# Changes to a nanobody directed at an Anaerotruncus phage tail assembly protein

The nanobody covered a largely helical surface of a phage tail assembly protein from Anaerotruncus. Lysines and acidic residues lay among exposed tyrosine, valine and leucine side chains, and neighbouring loops completed the site.

Target sequence: MNEDNLMASPAIGEFGDDPEGLDVPGEEISDENVLKLQIPLKANGQEYDKLCYDFESLTAKDLHEVSKYLKQVGSTVMIPAFDYDYQLCLFHKAVKKKMPKIALSDILRMSGSDANLATGLARAFLLNTDPGQRELGDLLESDE

Starting nanobody (VHH) sequence: EVQLVESGGGLVQAGGSLRLSCVASGITLERNVLAWYRQPPGNERDWVATIFLGRIQYADSVKGRFTVSRDNAKNTLYLQMNSLEPEDTATYYCWDYDNGIWGQGTLVTVSS

Here is the predicted structure of the unmutated complex.
């Protein structure tokens, strides 16, 4: 006689794929879209030791708004993937998707080393979604 | 719910003045990048002015005639428009860059 019903799939199979992950406390977004800050950021009456972001949810409207703002402040953006101001503003838009209370003014107060990491994340997104910018950037940096 | 509502538009004769208001609800404007735009009839939206923290920038066409201010206690952005001319006729919009939202606009008509 077999008593192996303890591994009975009913408990596991009852919920199918992963239904309990939707309501479980501590169910994490384990996509690792987090920038761990070397210097905590003070904003909204609290301290943040990390910023969550989501570049994949950015829309054409988001990118257009970054361009619109930078044009107003007199910035000339030739290649977005290699423009520091564009990268930083785009990082803010991506953070805003996850952390609605973080303003651009908060992003501008990050430490220089954290800002370099943040802009790197934005540059990687832009280059992965627009290889033409990478090619143009390579041409501008080449010895030819 | 986050929303911006403009008011204060209307009909005014050339040389006159109006003050526009943009009242925000659901967000705090103080730390945000805020702007006024206007859309003349049959044209695209044109930038008018931007306020960010303590810095204000104006389009050349309105500099010296228009003044932006903010009342943080009322969560309201203002545009004081003086020496109005017929070419200032437009629908005026406020924009919160940080939240990516526009108001519905308020119409200003300047008659000669």
């Amino acid at each position: 006689m077999n008593e192996d019903n303890l591994m009975a799939s009913p408990a596991i199979g009852e919920f199918g794929d992963d239904p309990e992950g939707l309501d479980v406390p501590g169910e994490e977004i384990s996509d690792e879209n987090v920038l761990k800050l070397q210097i905590p950021l003070k904003a909204n009456g609290q301290e943040y030791d990390k910023l969550c972001y989501d570049f994949e949810s950015l829309t054409a409207k988001d990118l257009h708004e970054v361009s619109k703002y930078l044009k107003q402040v007199g910035s000339t953006v030739m290649i977005p993937a290699f423009d520091y101001d564009y990268q930083l503003c785009l990082f803010h838009k991506a953070v805003k998707k996850k952390m609605p209370k973080i303003a651009l003014s908060d992003i501008l107060r990050m430490s220089g080393s954290d800002a370099n990491l943040a802009t790197g994340l934005a540059r990687a997104f832009l280059l992965n979604t627009d290889p033409g910018q990478r090619e143009l950037g390579d041409l501008l940096e080449s010895d030819e | 719910e986050v929303q911006l509502v403009e008011s204060g538009g209307g009909l005014v004769q050339a040389g006159g003045s109006l003050r526009l208001s943009c009242v925000a609800s659901g967000i705090t404007l103080e730390r945000n990048v805020l702007a006024w735009y206007r859309q003349p009839p049959g044209n695209e939206r044109d930038w008018v002015a931007t306020i960010f923290l303590g810095r204000i920038q104006y389009a050349d066409s309105v500099k010296g005639r228009f003044t932006v201010s903010r009342d943080n206690a009322k969560n309201t952005l203002y545009l004081q428009m003086n020496s109005l001319e017929p070419e200032d006729t437009a629908t005026y919009y406020c924009w919160d860059y940080d939240n990516g939202i526009w108001g519905q606009g308020t119409l200003v008509t300047v008659s000669s």

All structures and binding outcomes described here were computed, and none was measured. Residues are numbered sequentially along each chain, without an antibody numbering scheme. Each candidate was made from, and compared with, the best design at that point, termed the current lead.

## Arg31Leu

In CDR1, Arg31 formed a salt bridge with target Asp106 and hydrogen bonds to Asn44 and, through its backbone, Ser105, although it lay near the target's like-charged Arg109. Leucine was predicted to weaken binding. The candidate could not be placed reliably, but losing the arginine's polar interactions was a plausible cause.

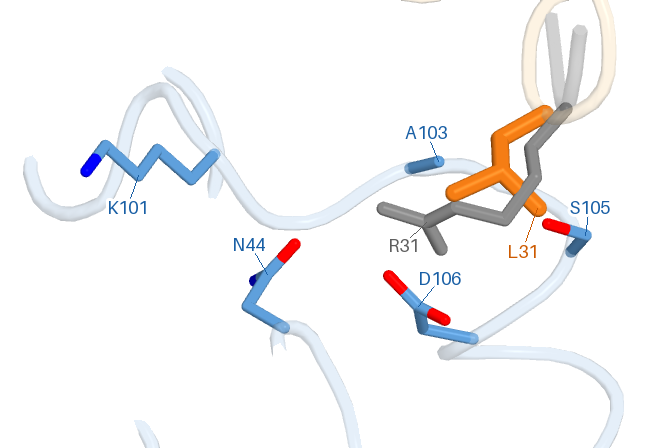
Arg31Leu overlaid on the earlier pose (old side chain gray, new orange), with target Asn44, Ser105 and Asp106 in blue. The close-ups each come from a single predicted structure, whose polar contacts are dashed; only those that persist from model to model count as bonds in the text.

## Gly100Asn

The backbone of Gly100, in CDR3, hydrogen-bonded to target Lys61. The asparagine candidate came out behind in the prediction. Its binding geometry was uncertain, leaving open whether the amide side chain fitted poorly or disturbed the loop.

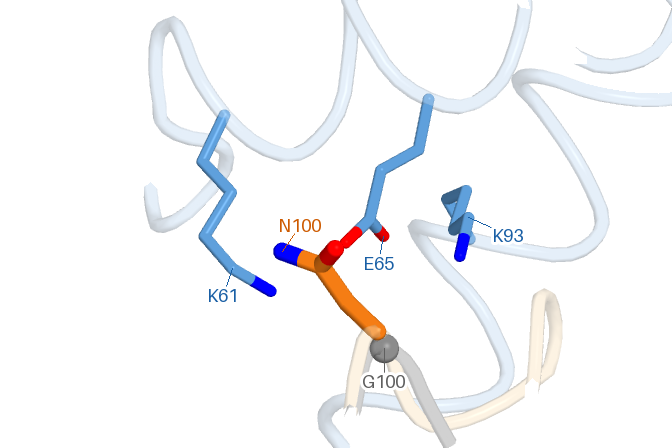
Gly100Asn overlaid on the earlier pose, with target Lys61, Glu65 and Lys93.

## Asp98Glu

Asp98 of CDR3 rested against target His92 and hydrogen-bonded to the backbone of Leu104. The change to glutamate was predicted to be deleterious. No dependable complex emerged; since the charge was conserved, the extra methylene may have carried the carboxylate past its backbone partner.

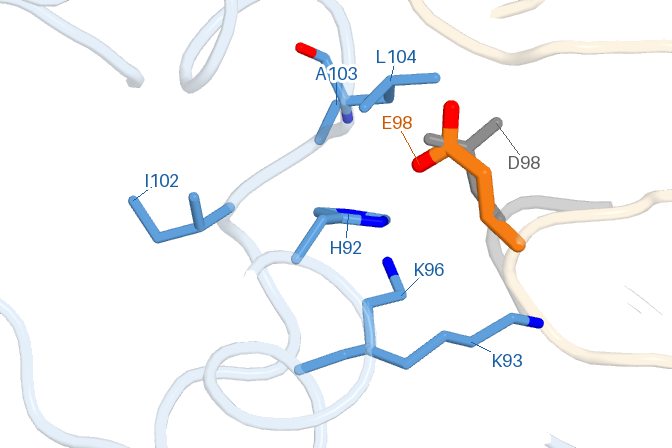
Asp98Glu beside target His92, Lys96 and Leu104.

## Thr50Leu/Tyr97Gln

Thr50 of CDR2 hydrogen-bonded to target Gln72, while Tyr97 of CDR3 lay against target Glu65, Val66, Tyr69 and Lys93. Replacing them with leucine and glutamine was predicted to weaken binding. The new contacts could not be established, and the loss of the threonine hydroxyl, the aromatic ring or both could have been responsible.

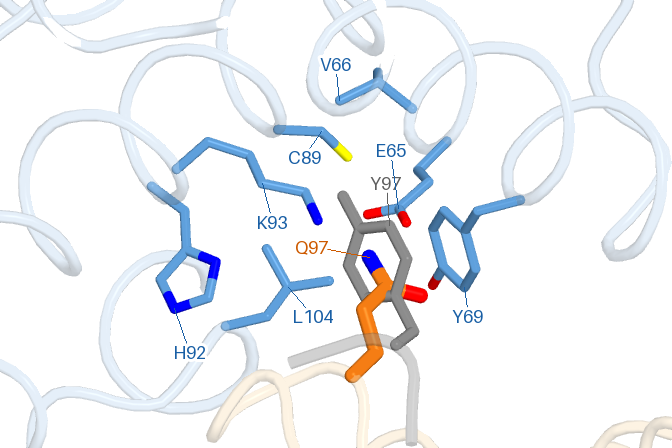
Tyr97Gln among target Glu65, Val66, Tyr69 and Lys93.

## Asn99Asp

Asn99 of CDR3 made a hydrogen bond to target Lys96. Aspartate came out ahead in the prediction, and this candidate became the current lead. The hydrogen bond became a salt bridge, and binder Gln57 gained contact with target Val73. Complementing the lysine's charge with almost no alteration in shape probably explained the benefit.

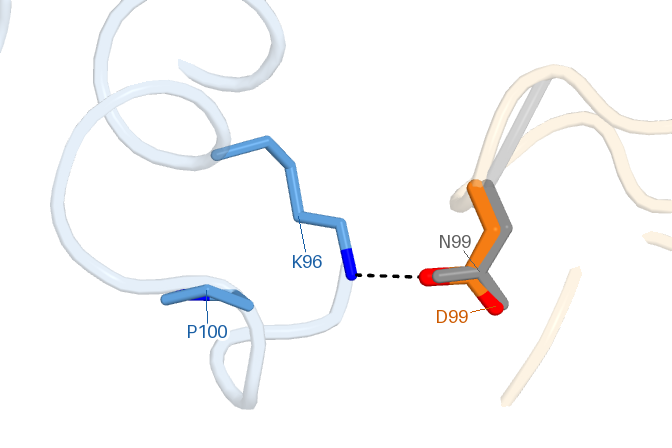
Asn99Asp beside target Lys96 and Pro100.

## Asn32Tyr

Asn32 of CDR1 only grazed target Ala103. Tyrosine was predicted to strengthen binding greatly and joined Asp99 in the current lead. It settled against Ala103, suggesting that the larger side chain buried a nonpolar patch that asparagine had left mostly uncovered.

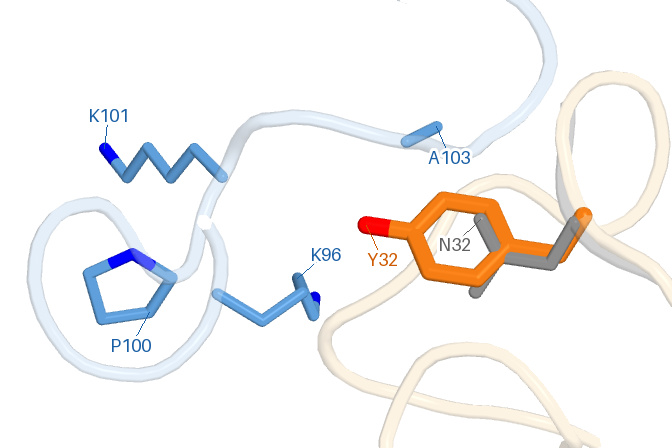
Asn32Tyr near target Pro100, Lys101 and Ala103.

## Asp98Gln

Binder Asp98, still touching target His92 and the Leu104 backbone, was changed to glutamine. The candidate came out far behind in the prediction. It could not be positioned with confidence, but a longer, uncharged side chain was presumably a poor substitute in the backbone hydrogen bond.

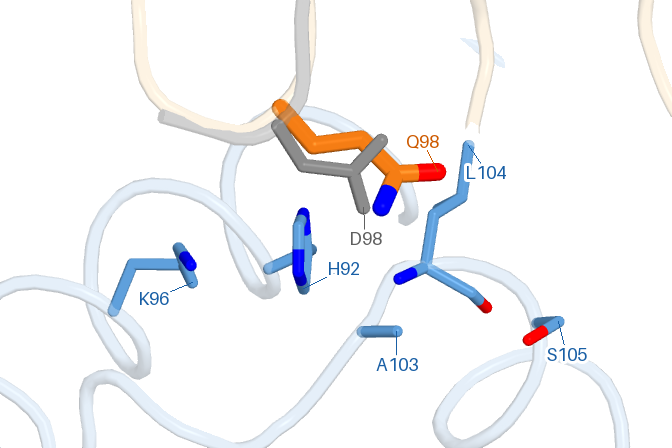
Asp98Gln with target His92, Ala103 and Leu104.

## Arg31Lys/Trp95Asn

Binder Arg31 engaged target Asn44, Ala103, Ser105 and Asp106, and Trp95 of CDR3 leaned on target Glu65. The paired change to lysine and asparagine was predicted to be deleterious. Lys31 kept the polar interactions but not the Ala103 contact, and Asn95 found no stable partner. Binder Tyr37 and Tyr97 also lost contacts, although Asp98 gained one. Reduced packing was a likely cause, but the two changes could not be separated.

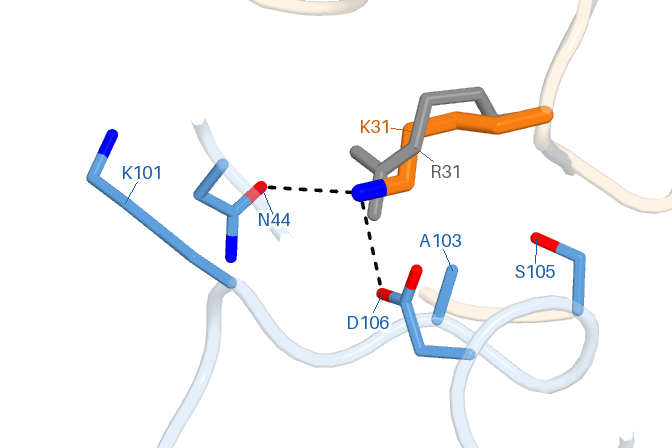
Arg31Lys with target Asn44, Ala103, Ser105 and Asp106.

## Tyr97Leu

Binder Tyr97 sat among target Glu65, Val66, Tyr69 and Lys93, with its backbone bonded to Lys93. Leucine was predicted to weaken binding severely. It preserved that bond but no longer packed against Val66 or Lys93, implying that this broad site needed the reach of an aromatic ring.

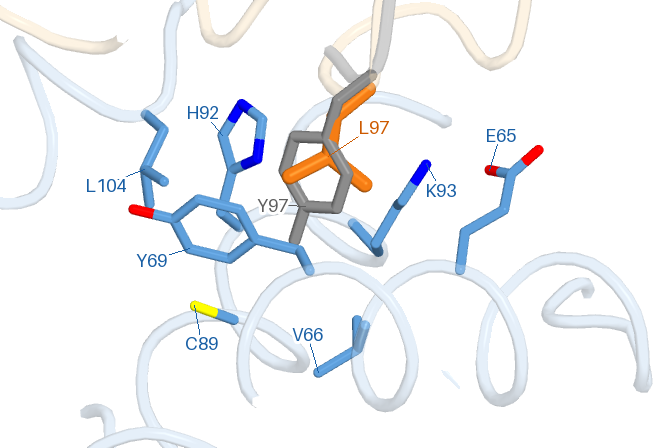
Tyr97Leu amid target Glu65, Val66, Tyr69 and Lys93.

## Asp98Tyr

Tyrosine replaced binder Asp98, the partner of target His92 and the Leu104 backbone. This change was predicted to be strongly deleterious. Again no reliable arrangement was found, consistent with a position suited to a short carboxylate.

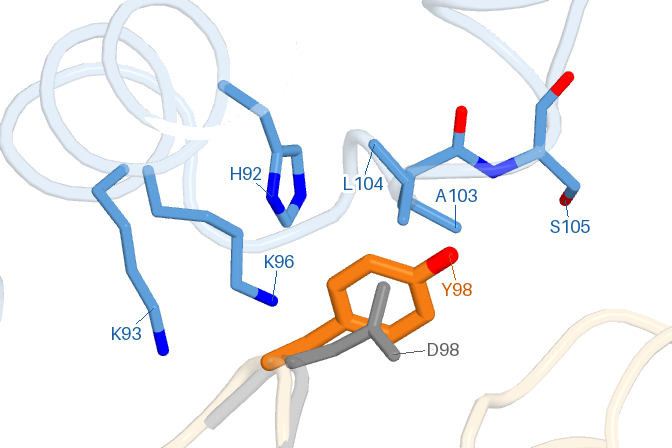
Asp98Tyr overlaid on the earlier pose, with target His92, Lys96 and Leu104.

## Arg31Tyr

Binder Arg31, in contact with target Asn44, Ala103, Ser105 and Asp106, was changed to tyrosine. The candidate came out behind in the prediction. Only the backbone hydrogen bond to Ser105 survived, which, together with the leucine result, suggested that the basic side chain's interactions mattered.

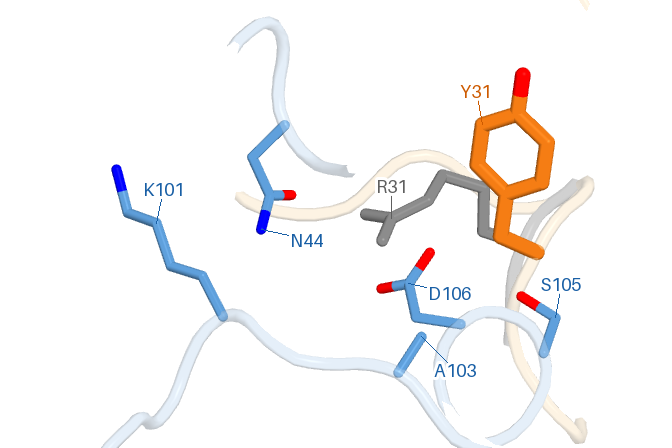
Arg31Tyr near target Asn44, Ser105 and Asp106.

## Gln57Asn/Gly100Ser

Gln57 of CDR2 now only brushed target Gln72 and Val73, while binder Gly100 had its backbone bond to target Lys61. Asparagine and serine together were predicted to be beneficial, and both entered the current lead. Asn57 lay against Gln72, and Ser100 traded the Lys61 bond for hydrogen bonds to target Glu65 and Lys93, while binder Tyr97 lost touch with target Val66. A small hydroxyl, able to donate and accept, plausibly suited these oppositely charged neighbours, although neither change was tested alone.

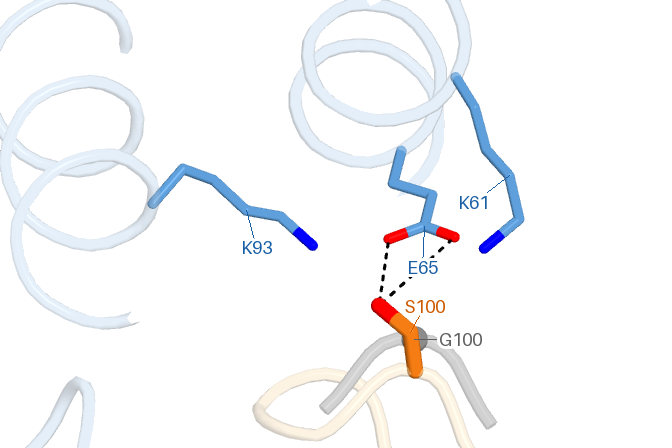
Gly100Ser with target Lys61, Glu65 and Lys93.

## Arg55Ile

Arg55 of CDR2 had no persistent contact with the target. Isoleucine was predicted to be neutral and was not retained. It likewise found no partner, so the position appeared peripheral, though binder Leu53 lost its contact with target Ser105.

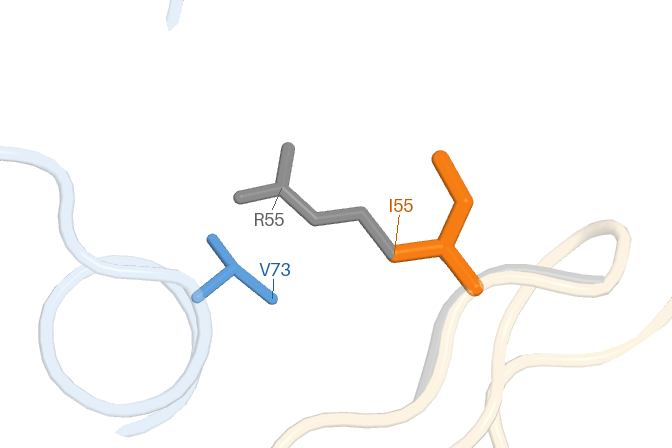
Arg55Ile with target Val73.

## Tyr97Trp

In the current lead, Tyr97 touched target Glu65, Tyr69 and Lys93. Tryptophan came out about level in the prediction, and tyrosine stayed. Trp97 additionally reached target Val66, Cys89 and Leu104 and made backbone-mediated hydrogen bonds with Glu65 and Lys93. The site apparently accepted either aromatic residue, but the contacts did not explain the absence of a gain.

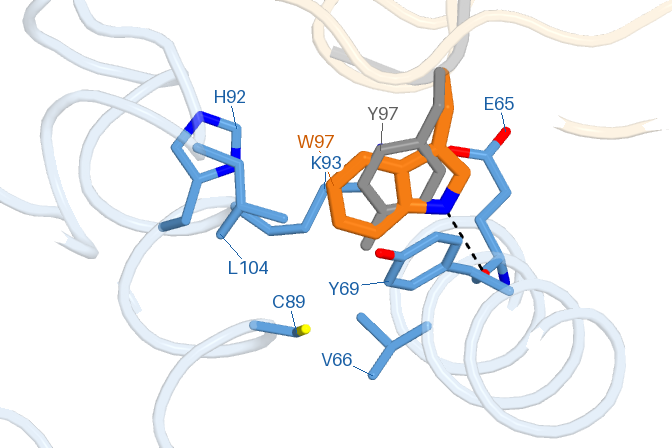
Tyr97Trp among target Glu65, Val66, Tyr69, Cys89, Lys93 and Leu104.

## Val33Trp

Val33 of CDR1 rested on target Tyr69. Tryptophan was predicted to weaken binding markedly. It extended to target Leu70, Val73 and Leu104, but binder Trp47 lost a hydrogen bond to target Gln72, and binder Thr50 and Tyr97 parted from target Tyr69 and Glu65, respectively. The added bulk may have pushed neighbouring contacts apart.

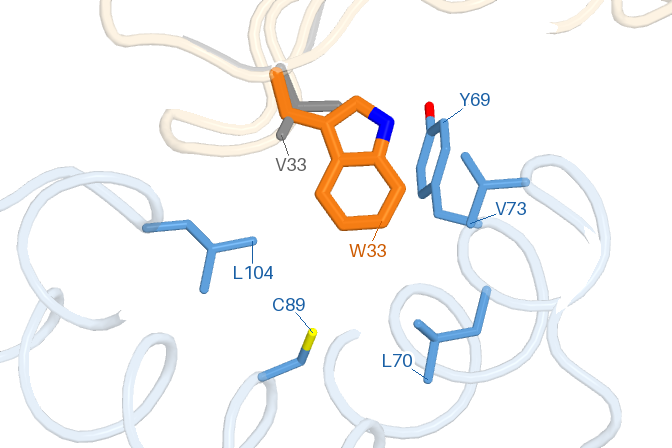
Val33Trp beside target Tyr69, Leu70, Val73 and Leu104.

## Phe52Ile/Asn57Leu

In CDR2, Phe52 covered target Leu104, Ser105 and Leu108, and Asn57 met target Gln72. With isoleucine and leucine in their places, the candidate came out far behind in the prediction. Ile52 merely skimmed the surface and Leu57 shifted to target Val73. Uncovering the target's leucines may have outweighed contacts gained elsewhere, but neither change was isolated.

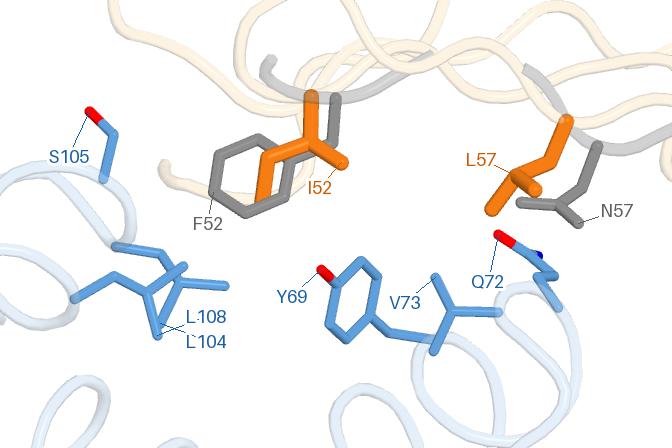
Phe52Ile/Asn57Leu with target Gln72, Val73, Leu104 and Leu108.

## Ser100Lys

Binder Ser100 hydrogen-bonded to target Glu65 and Lys93. Lysine was predicted to be highly deleterious. It formed salt bridges with target Asp62 and Glu65 but approached the target's Lys93 and Lys97, so repulsion or crowding probably cost more than the new bridges returned.

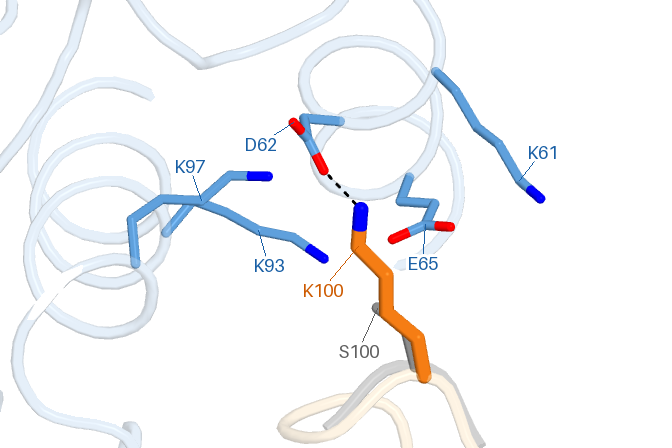
Ser100Lys among target Asp62, Glu65, Lys93 and Lys97.

## Asn32Tyr/Gln57Asn/Asn99Asp/Gly100Ser

The best design overall combined these four changes. It came out far ahead of the starting nanobody in the prediction, and its interface was modelled with confidence.

Final nanobody sequence: EVQLVESGGGLVQAGGSLRLSCVASGITLERYVLAWYRQPPGNERDWVATIFLGRINYADSVKGRFTVSRDNAKNTLYLQMNSLEPEDTATYYCWDYDDSIWGQGTLVTVSS

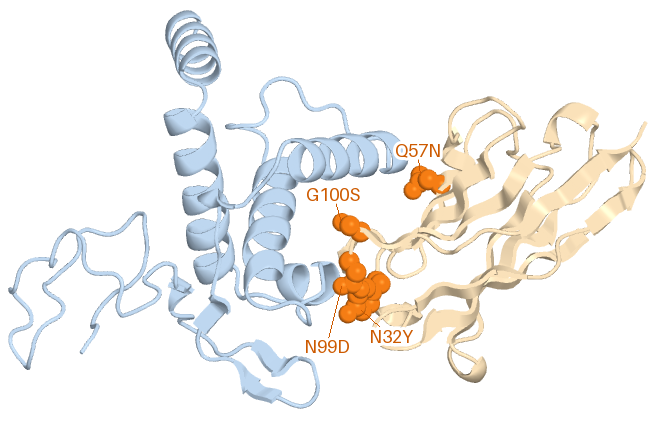
The whole final complex, with the target pale blue, the nanobody pale orange and the side chains of Asn32Tyr/Gln57Asn/Asn99Asp/Gly100Ser as orange spheres.

Against this target, the predictions favoured aromatic side chains on the binder: tyrosine at position 32 over target Ala103, tyrosine or tryptophan at 97 against target Glu65, Tyr69 and Lys93, and, on the evidence of paired changes, Phe52 and Trp95. They also favoured closely matched polar groups, with binder Arg31 facing target Asp106, binder Asp98 at the target's Leu104 backbone and binder Asp99 facing target Lys96. Binder Ser100 and Asn57 were favoured as a pair, while framework Tyr37 and Trp47 joined Thr50 in hydrogen-bonding to target Gln72.

The predictions disfavoured lengthening binder Asp98, removing the charge at 31 or the ring at 97, replacing the compact Val33 with tryptophan, and placing asparagine or lysine at 100. Additional contacts were not sufficient in themselves: the favoured side chains matched the local space and charge while leaving the surrounding interface largely intact.